Interviewer: The binder covers a mostly loop-built patch, edged by helices, on a glutaredoxin-like protein from Saccharomycetales.

The target sequence is: MRISQYLLKSVTFYTRPQCGLCGTAKTNLMAAGKTVPFDYKEVNIDEPENKEFYDLYAFDVPVMKFEDGSSEKIVMHRITTEQAIETLNSL

The starting minibinder is: SEEAKKYLAEYLSLSDEEWDELVKKFKKGEGVEEAKKGFKALADAANELVGKDPEAEDLAYALYSMAKYIAEYPKDELKEAVKKVAKLLEKNQ

The predicted pose of the binder on its target:
Amino acid sequence: MRISQYLLKSVTFYTRPQCGLCGTAKTNLMAAGKTVPFDYKEVNIDEPENKEFYDLYAFDVPVMKFEDGSSEKIVMHRITTEQAIETLNSL
Amino acid sequence: SEEAKKYLAEYLSLSDEEWDELVKKFKKGEGVEEAKKGFKALADAANELVGKDPEAEDLAYALYSMAKYIAEYPKDELKEAVKKVAKLLEKNQ
């Protein structure tokens, strides 16, 4: 059982339909999860309830927000599996 | 993507001199909102083809950057990107 939430890592993946860049990045990110586990959250910015994220990221998807409770790192557009592992480890 | 086809037709119809005038307007902050819509529509069209056509990834990335920073790009880069989208879409019809 993990008792310290600052060790819990998560990635929020801001995406939209018909986004080939998003598909490639998600594949690479999920592969990194085999090395450094994280909680995955997905936000479809095209959904009406997510308009605030559309306004922020429509030109930048995919956007990946890496968090561990006290730190945050954001990677936009593209990511390799190695970069995702490095980013997770740097939290 | 009907929006992408609309903008593609508009940009491809421009003469070199019309491109010069358009880029001068961008540097003054004029027409930037329409250009953002146009280049985003082209970027979205290329992005649908990432993973299907090897030329699509770098082109989509470049077009999103152009949409955000239209005044930072020289005329020839904007024109070349538009031509590449036209070719990409025709090839993948």
């Amino acid at each position: 059982m993990r008792i310290s939430q600052y060790l819990l890592k998560s990635v929020t993946f801001y995406t939209r339909p018909q986004c080939g860049l998003c598909g490639t990045a998600k594949t690479n990110l999920m592969a990194a999860g085999k090395t450094v586990p994280f909680d995955y959250k997905e936000v479809n910015i095209d959904e009406p309830e997510n308009k605030e994220f559309y306004d922020l990221y429509a030109f930048d998807v995919p956007v990946m927000k890496f968090e561990d409770g006290s730190s945050e790192k954001i990677v936009m557009h593209r990511i390799t599996t190695e970069q995702a592992i490095e980013t997770l480890n740097s939290l | 993507s009907e929006e992408a086809k609309k903008y593609l037709a508009e940009y491809l119809s421009l003469s070199d001199e019309e491109w010069d005038e358009l880029v001068k307007k961008f540097k003054k902050g004029e027409g930037v909102e329409e250009a953002k819509k146009g280049f985003k529509a082209l970027a979205d069209a290329a992005n649908e083809l990432v993973g299907k056509d090897p030329e699509a990834e770098d082109l989509a990335y470049a077009l999103y950057s152009m949409a955000k920073y239209i005044a930072e790009y020289p005329k020839d880069e904007l024109k070349e990107a538009v031509k590449k989208v036209a070719k990409l879409l025709e090839k993948n019809q």

What does that surface offer?

Designer: The target presents hydrophobic Leu21 and Phe59, positive Arg16 and Arg78, negative Asp60, and exposed backbone around Gly20. The binder meets them with its third and fourth helices and the loop between. Every structure and outcome here is computed, and none is measured.

Interviewer: Taking the start as the baseline, do arginine in place of Asn47 and aspartate in place of Glu57 make a better binder?

Designer: No, a far worse one, by prediction. Asn47, in the third helix, hydrogen-bonds to the backbone of the target's Gly20 and Leu21. Glu57, in the fourth, touches target Leu21 and forms a salt bridge with Arg78. The mutant has no reliable placement. Arginine may be too long and aspartate too short, but their effects can't be separated.

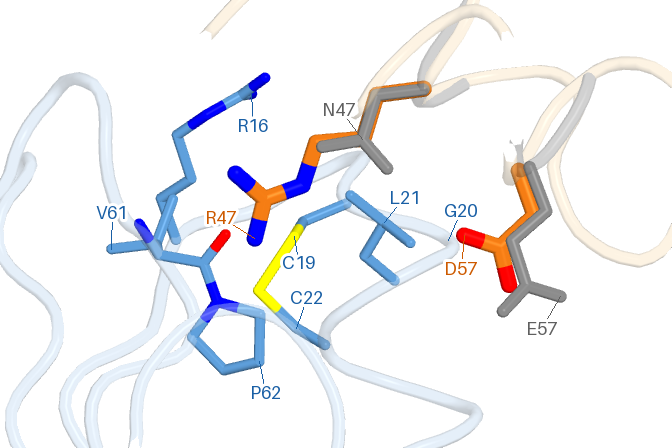
Arginine 47 and aspartate 57 overlaid on the baseline pose near target Cys19, Gly20 and Leu21, with old side chains gray, new ones orange and target residues blue. The close-ups each come from a single predicted structure, whose polar contacts are dashed; the text follows the consensus of the predictions, so the two can differ.

Interviewer: Tell me if histidine in place of Tyr61, with glycine in place of Ala71, compromises binding.

Designer: It doesn't; it strengthens predicted binding, and this mutant becomes the baseline. Tyr61, in the fourth helix, rests against the target's His77 and Arg78. Histidine keeps both contacts, adds Leu21 and hydrogen-bonds to Arg78. Loop position 71 has no lasting target contact either way. The smaller polar ring plausibly fits better, though glycine may contribute.

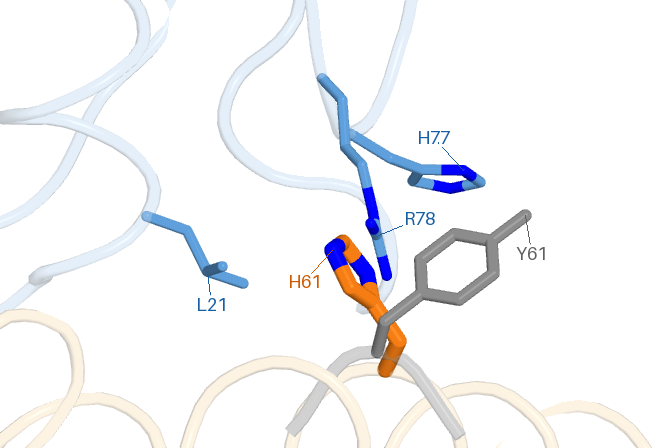
Histidine in place of Tyr61, with target Leu21, His77 and Arg78.

Interviewer: Does glutamate in place of Lys40 make the binder stickier?

Designer: No, it is predicted to be much less sticky. Lys40, in the third helix, lies against the target's Ala58 and Phe59, and with glutamate no convincing complex emerges. Lysine's long hydrocarbon stem probably suits that nonpolar surface better than a shorter, acidic side chain.

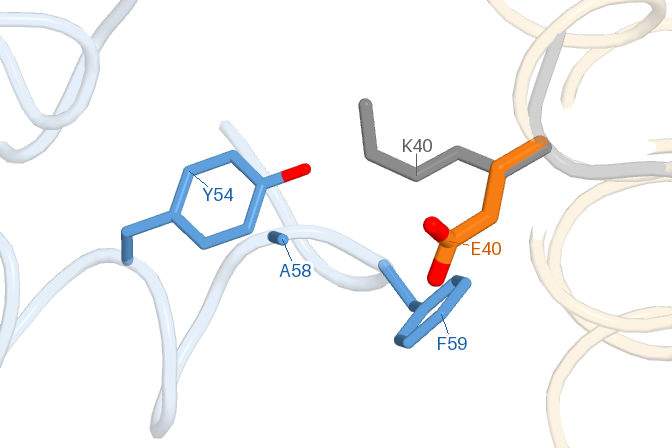
Glutamate in place of Lys40, overlaid on the baseline pose near target Tyr54, Ala58 and Phe59.

Interviewer: Tell me what methionine in place of Val50 does to affinity.

Designer: It lowers predicted affinity sharply. Val50 sits in the connecting loop, against the target's Gly20 and Leu21, and the mutant has no dependable pose. Glycine lets a partner approach closely, so a longer side chain may hold the proteins apart.

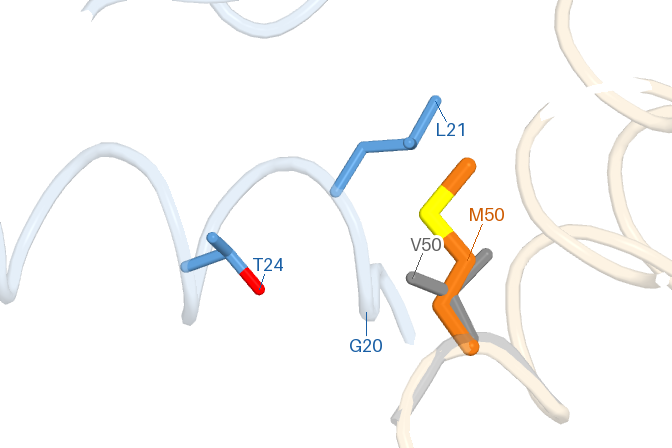
Methionine in place of Val50, overlaid on the baseline pose near target Gly20, Leu21 and Thr24.

Interviewer: Is isoleucine in place of Val50 bad news for binding?

Designer: Yes, very bad news in the prediction. Isoleucine still touches the target's Gly20 and Leu21, but the binder's His61 loses its hydrogen bond to target Arg78, and its Lys68 loses contact with target Phe59. One extra carbon seems enough to shift the binder and disturb distant contacts.

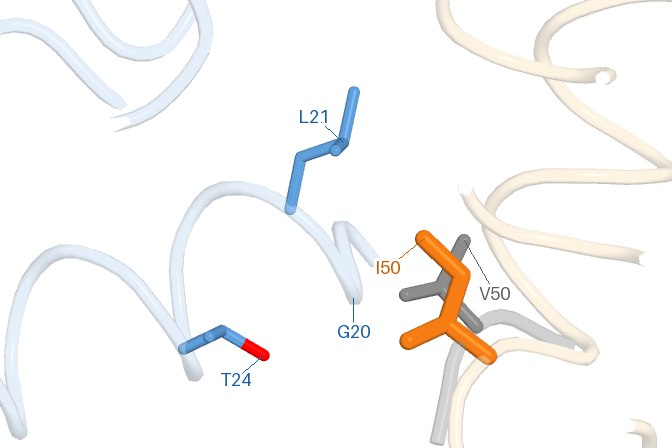
Isoleucine in place of Val50, with target Gly20, Leu21 and Thr24.

Interviewer: Classify aspartate in place of Asn47 plus proline in place of Val50: enhancing, neutral or detrimental?

Designer: Strongly detrimental to predicted affinity. Both original residues meet the target's Gly20 and Leu21, and the mutant can't be placed reliably. Aspartate keeps asparagine's size but lacks its hydrogen-donating amide, while proline restricts the loop's backbone. Either could be responsible.

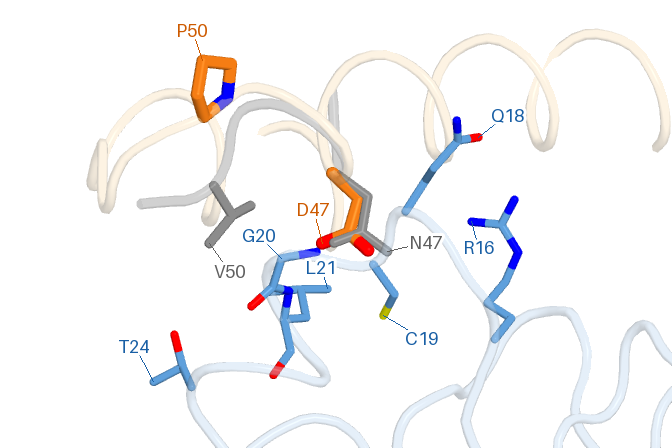
Aspartate 47 and proline 50 overlaid on the baseline pose near target Cys19, Gly20 and Leu21.

Interviewer: Do tyrosine in place of Asn47 and tryptophan in place of Asp58 make a better binder?

Designer: No, the prediction is far worse. Asn47 nestles against the target's Cys19 and Leu21, and Asp58, in the fourth helix, pairs with target Arg78. With the two rings, the binding arrangement becomes uncertain. Tyrosine may crowd the target's backbone, and tryptophan can't form a salt bridge.

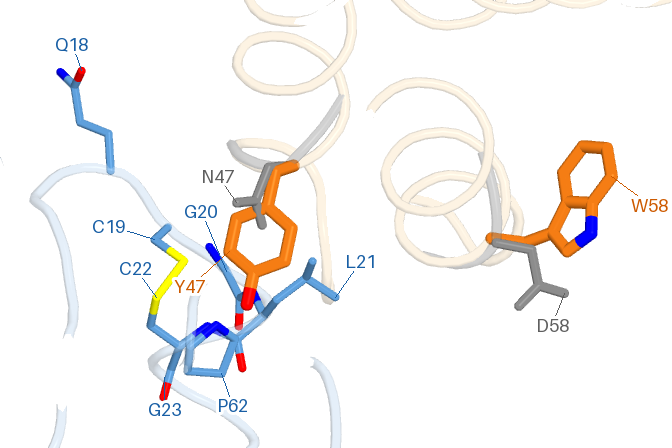
Tyrosine 47 and tryptophan 58 overlaid on the baseline pose, with target Cys19, Gly20 and Leu21.

Interviewer: Tell me if methionine in place of Glu48 compromises binding.

Designer: No, predicted binding is intact, at about the same level. Both side chains lean on the target's Gln18 from the third helix, which suggests that this contact doesn't need a charge. The baseline keeps glutamate.

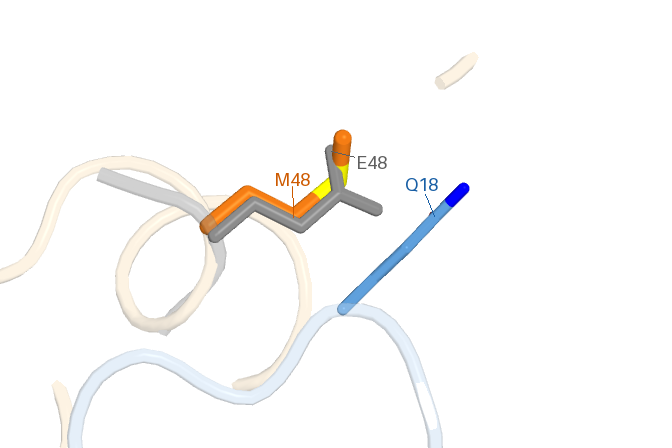
Methionine in place of Glu48, with target Gln18.

Interviewer: Does tyrosine in place of Lys40 make the binder stickier?

Designer: No, far less sticky, as modelled. Lysine's contact with the target's Ala58 and Phe59 gives way to an uncertain pose. Since glutamate also fares badly, hydrophobic surface alone seems insufficient. The site may need lysine's slender flexibility, its positive charge, or both.

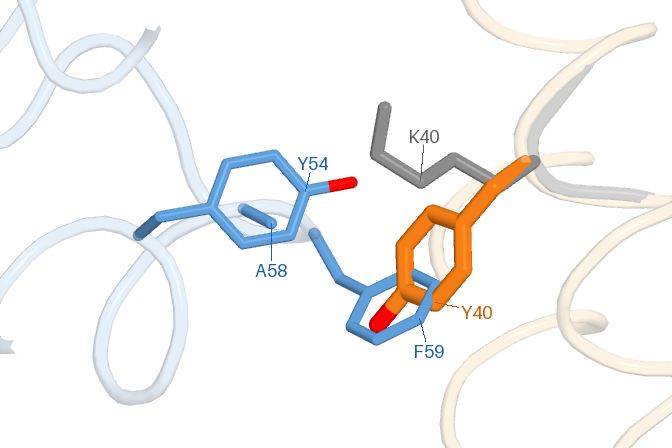
Tyrosine in place of Lys40, overlaid on the baseline pose near target Tyr54, Ala58 and Phe59.

Interviewer: What do proline in place of Asp58 and arginine in place of Tyr64 do to affinity?

Designer: They lower the expected affinity greatly. In the baseline's fourth helix, Asp58 pairs with the target's Arg78, while Tyr64 spans the target's Leu21 and Phe59. No trustworthy complex remains. Arginine would bring positive charge near target Arg16, and proline could distort the helix, but neither mutation is isolated.

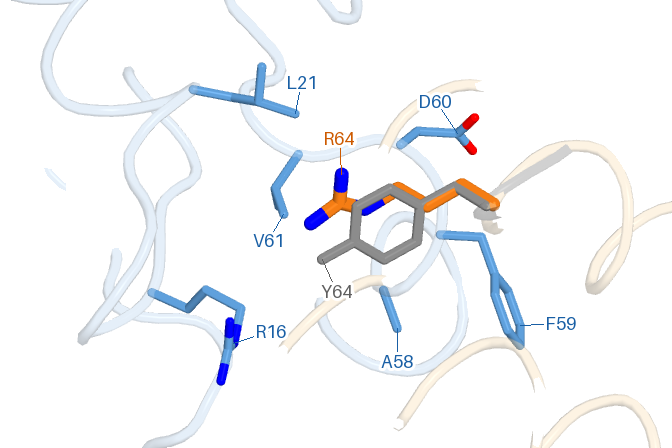
Arginine in place of Tyr64, overlaid on the baseline pose near target Arg16, Leu21 and Phe59.

Interviewer: Is leucine in place of Val85 bad news for binding?

Designer: No, it's good news for predicted binding, and leucine joins the baseline. Position 85 is in the fifth helix, where neither residue consistently touches the target, so contacts don't explain the gain. Leucine favors helices more than valine does and might steady the fold.

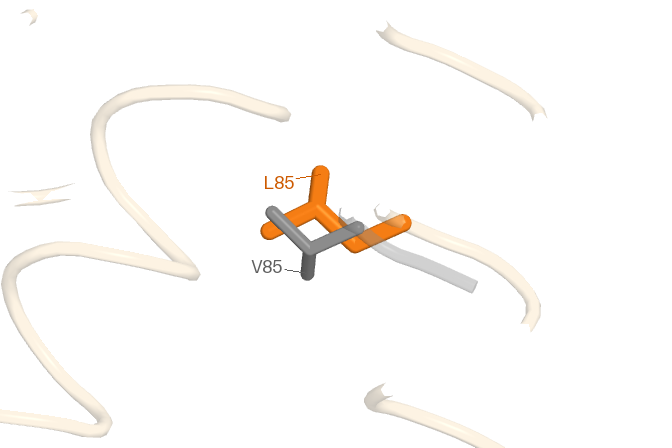
Leucine in place of Val85, with no target residue close enough to draw.

Interviewer: How would you classify aspartate in place of Glu80?

Designer: As neutral in the prediction. The mutation shortens a fifth-helix side chain while keeping its charge, and neither version holds on to the target. Glu80 stays.

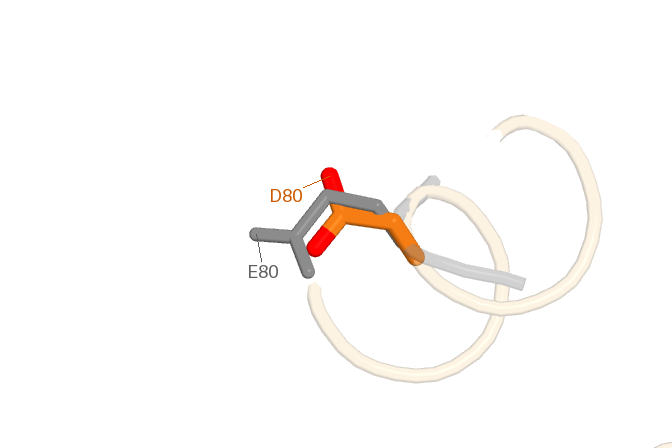
Aspartate in place of Glu80, with no target residue close enough to draw.

Interviewer: Does aspartate in place of Lys87 make a better binder?

Designer: No, the prediction is much the same. This fifth-helix position makes no regular target contact before or after, which probably explains why reversing its charge is tolerated. The baseline keeps lysine.

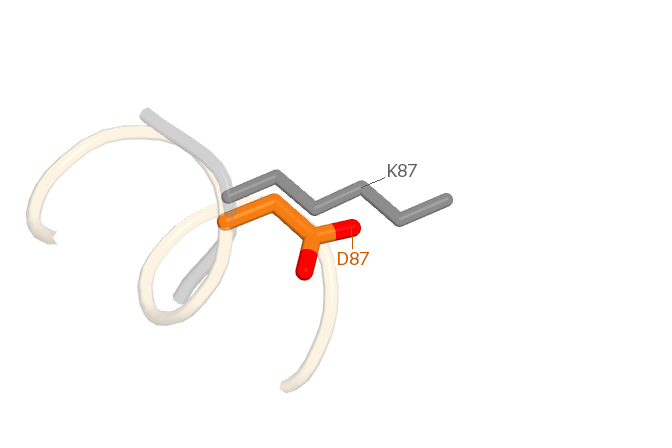
Aspartate in place of Lys87, with no target residue close enough to draw.

Interviewer: Tell me if histidine in place of Asn47, with tryptophan in place of Glu57, compromises binding.

Designer: Yes, predicted binding is severely compromised. The baseline has Asn47 bonded to the target's backbone and Glu57 paired with target Arg78, whereas the mutant finds no clear position. Histidine can form hydrogen bonds, but its ring may not fit where an amide does. Tryptophan's bulk and lack of charge could matter as much.

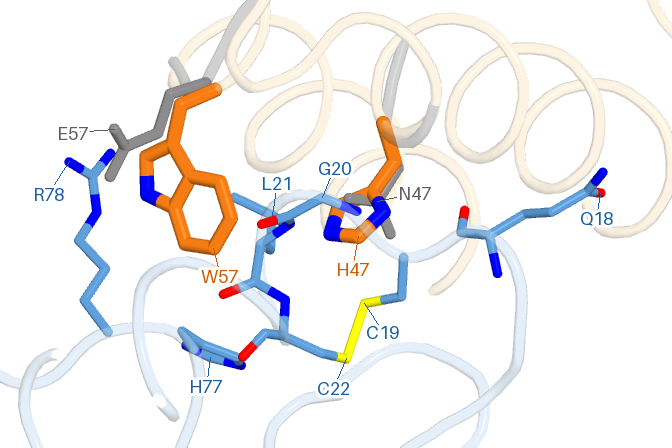
Histidine 47 and tryptophan 57 overlaid on the baseline pose near target Gly20, Leu21 and Arg78.

Interviewer: Does threonine in place of Asp44 make the binder stickier?

Designer: No, it is expected to be far less sticky. Asp44, in the third helix, forms a salt bridge with the target's Arg16. Threonine is uncharged, and the mutant's pose is unreliable. Because this is a lone mutation, it points to that charge pair as an anchor.

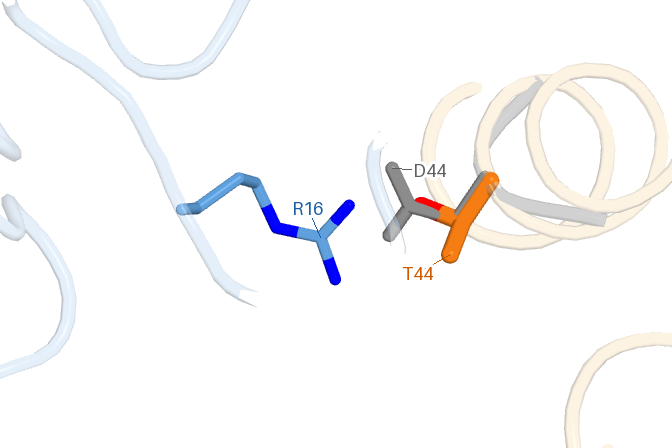
Threonine in place of Asp44, overlaid on the baseline pose near target Arg16.

Interviewer: What do aspartate in place of Asn47 and tyrosine in place of Val50 do to affinity?

Designer: They lower computed affinity steeply. The close fit against the target's Gly20 and Leu21 is replaced by no credible pose. Tyrosine's size could suffice, given how isoleucine and methionine fare at position 50, so aspartate's own effect remains unknown.

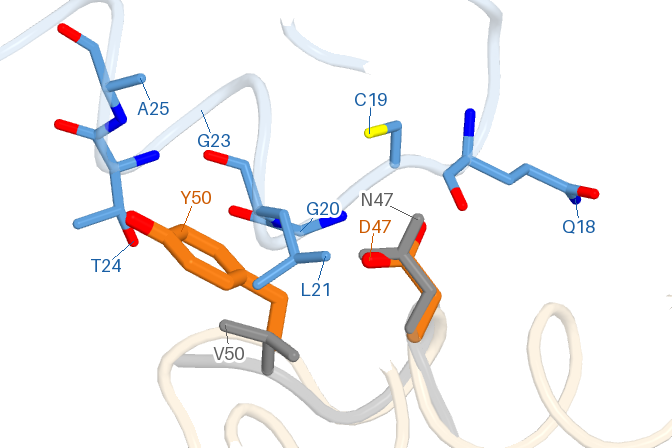
Aspartate 47 and tyrosine 50 overlaid on the baseline pose near target Gly20, Leu21 and Thr24.

Interviewer: Is phenylalanine in place of Ala60, with tryptophan in place of Lys68, bad news for binding?

Designer: Yes, the predicted loss is large. In the fourth helix, Ala60 only grazes the target's Leu21, while Lys68 touches target Phe59 and forms a salt bridge with target Asp60. The mutant lacks a well-defined placement. Phenylalanine may have no room, and tryptophan gives up the charge pair.

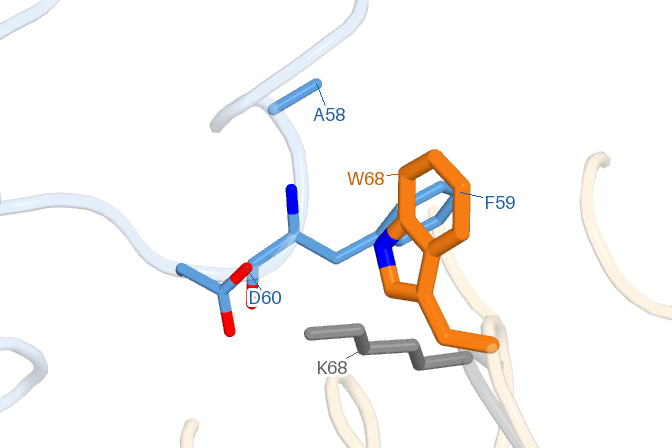
Tryptophan in place of Lys68, overlaid on the baseline pose near target Ala58, Phe59 and Asp60.

Interviewer: Classify proline in place of Ser65: enhancing, neutral or detrimental?

Designer: Enhancing, by prediction, so it enters the baseline. Neither residue at this fourth-helix position keeps contact with the target. The binder's Glu57 and Asp58 even lose their salt bridges to target Arg78, and its Tyr64 leaves target Leu21. Proline may reshape the helix, but the contacts don't account for the improvement.

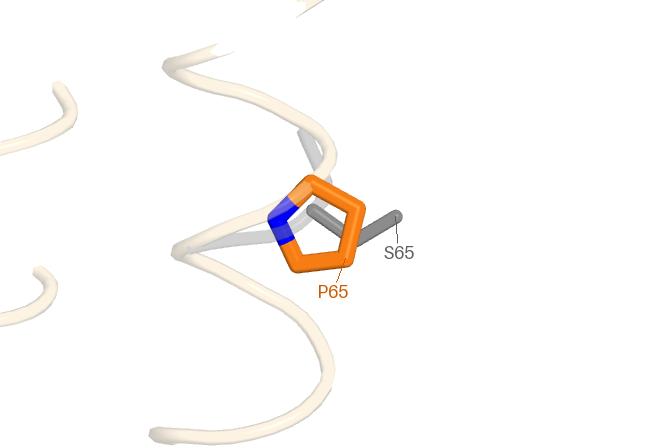
Proline in place of Ser65, with no target residue close enough to draw.

Interviewer: Which design comes out best overall?

Designer: That last mutant, which carries His61, Pro65, Gly71 and Leu85. Its predicted binding is far better than the start's, and its interface is modelled with confidence.

Its sequence is: SEEAKKYLAEYLSLSDEEWDELVKKFKKGEGVEEAKKGFKALADAANELVGKDPEAEDLAHALYPMAKYIGEYPKDELKEAVKKLAKLLEKNQ

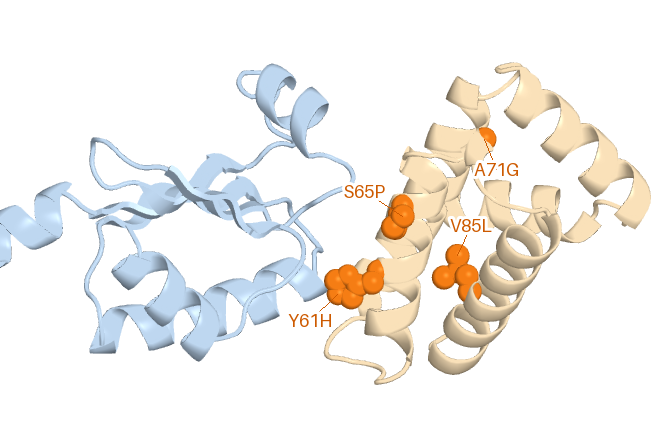
The whole final complex, with the target pale blue, the binder pale orange and side chains that differ from the start as orange spheres.

Interviewer: So what does this target want from a binder?

Designer: The predictions favor an acid at binder position 44 for the target's Arg16, and compact valine at 50 against its Gly20 and Leu21. They favor lysine at 40 over the target's Ala58 and Phe59, even though it sits near the like charge of Arg16.

They also support the binder's Asn47 for bonding to the target's backbone, His61 for target Arg78, Tyr64 for target Phe59 and Lys68 for target Asp60, though these only ever change alongside another mutation. The binder's Glu57 and Ala67 add contact with target Leu21 and Phe59, respectively. Salt bridges to Arg78 appear dispensable in the final design, and position 48 tolerates methionine.

The predictions argue against enlarging Val50, removing the charge of Asp44, or putting an acid or an aromatic ring at position 40.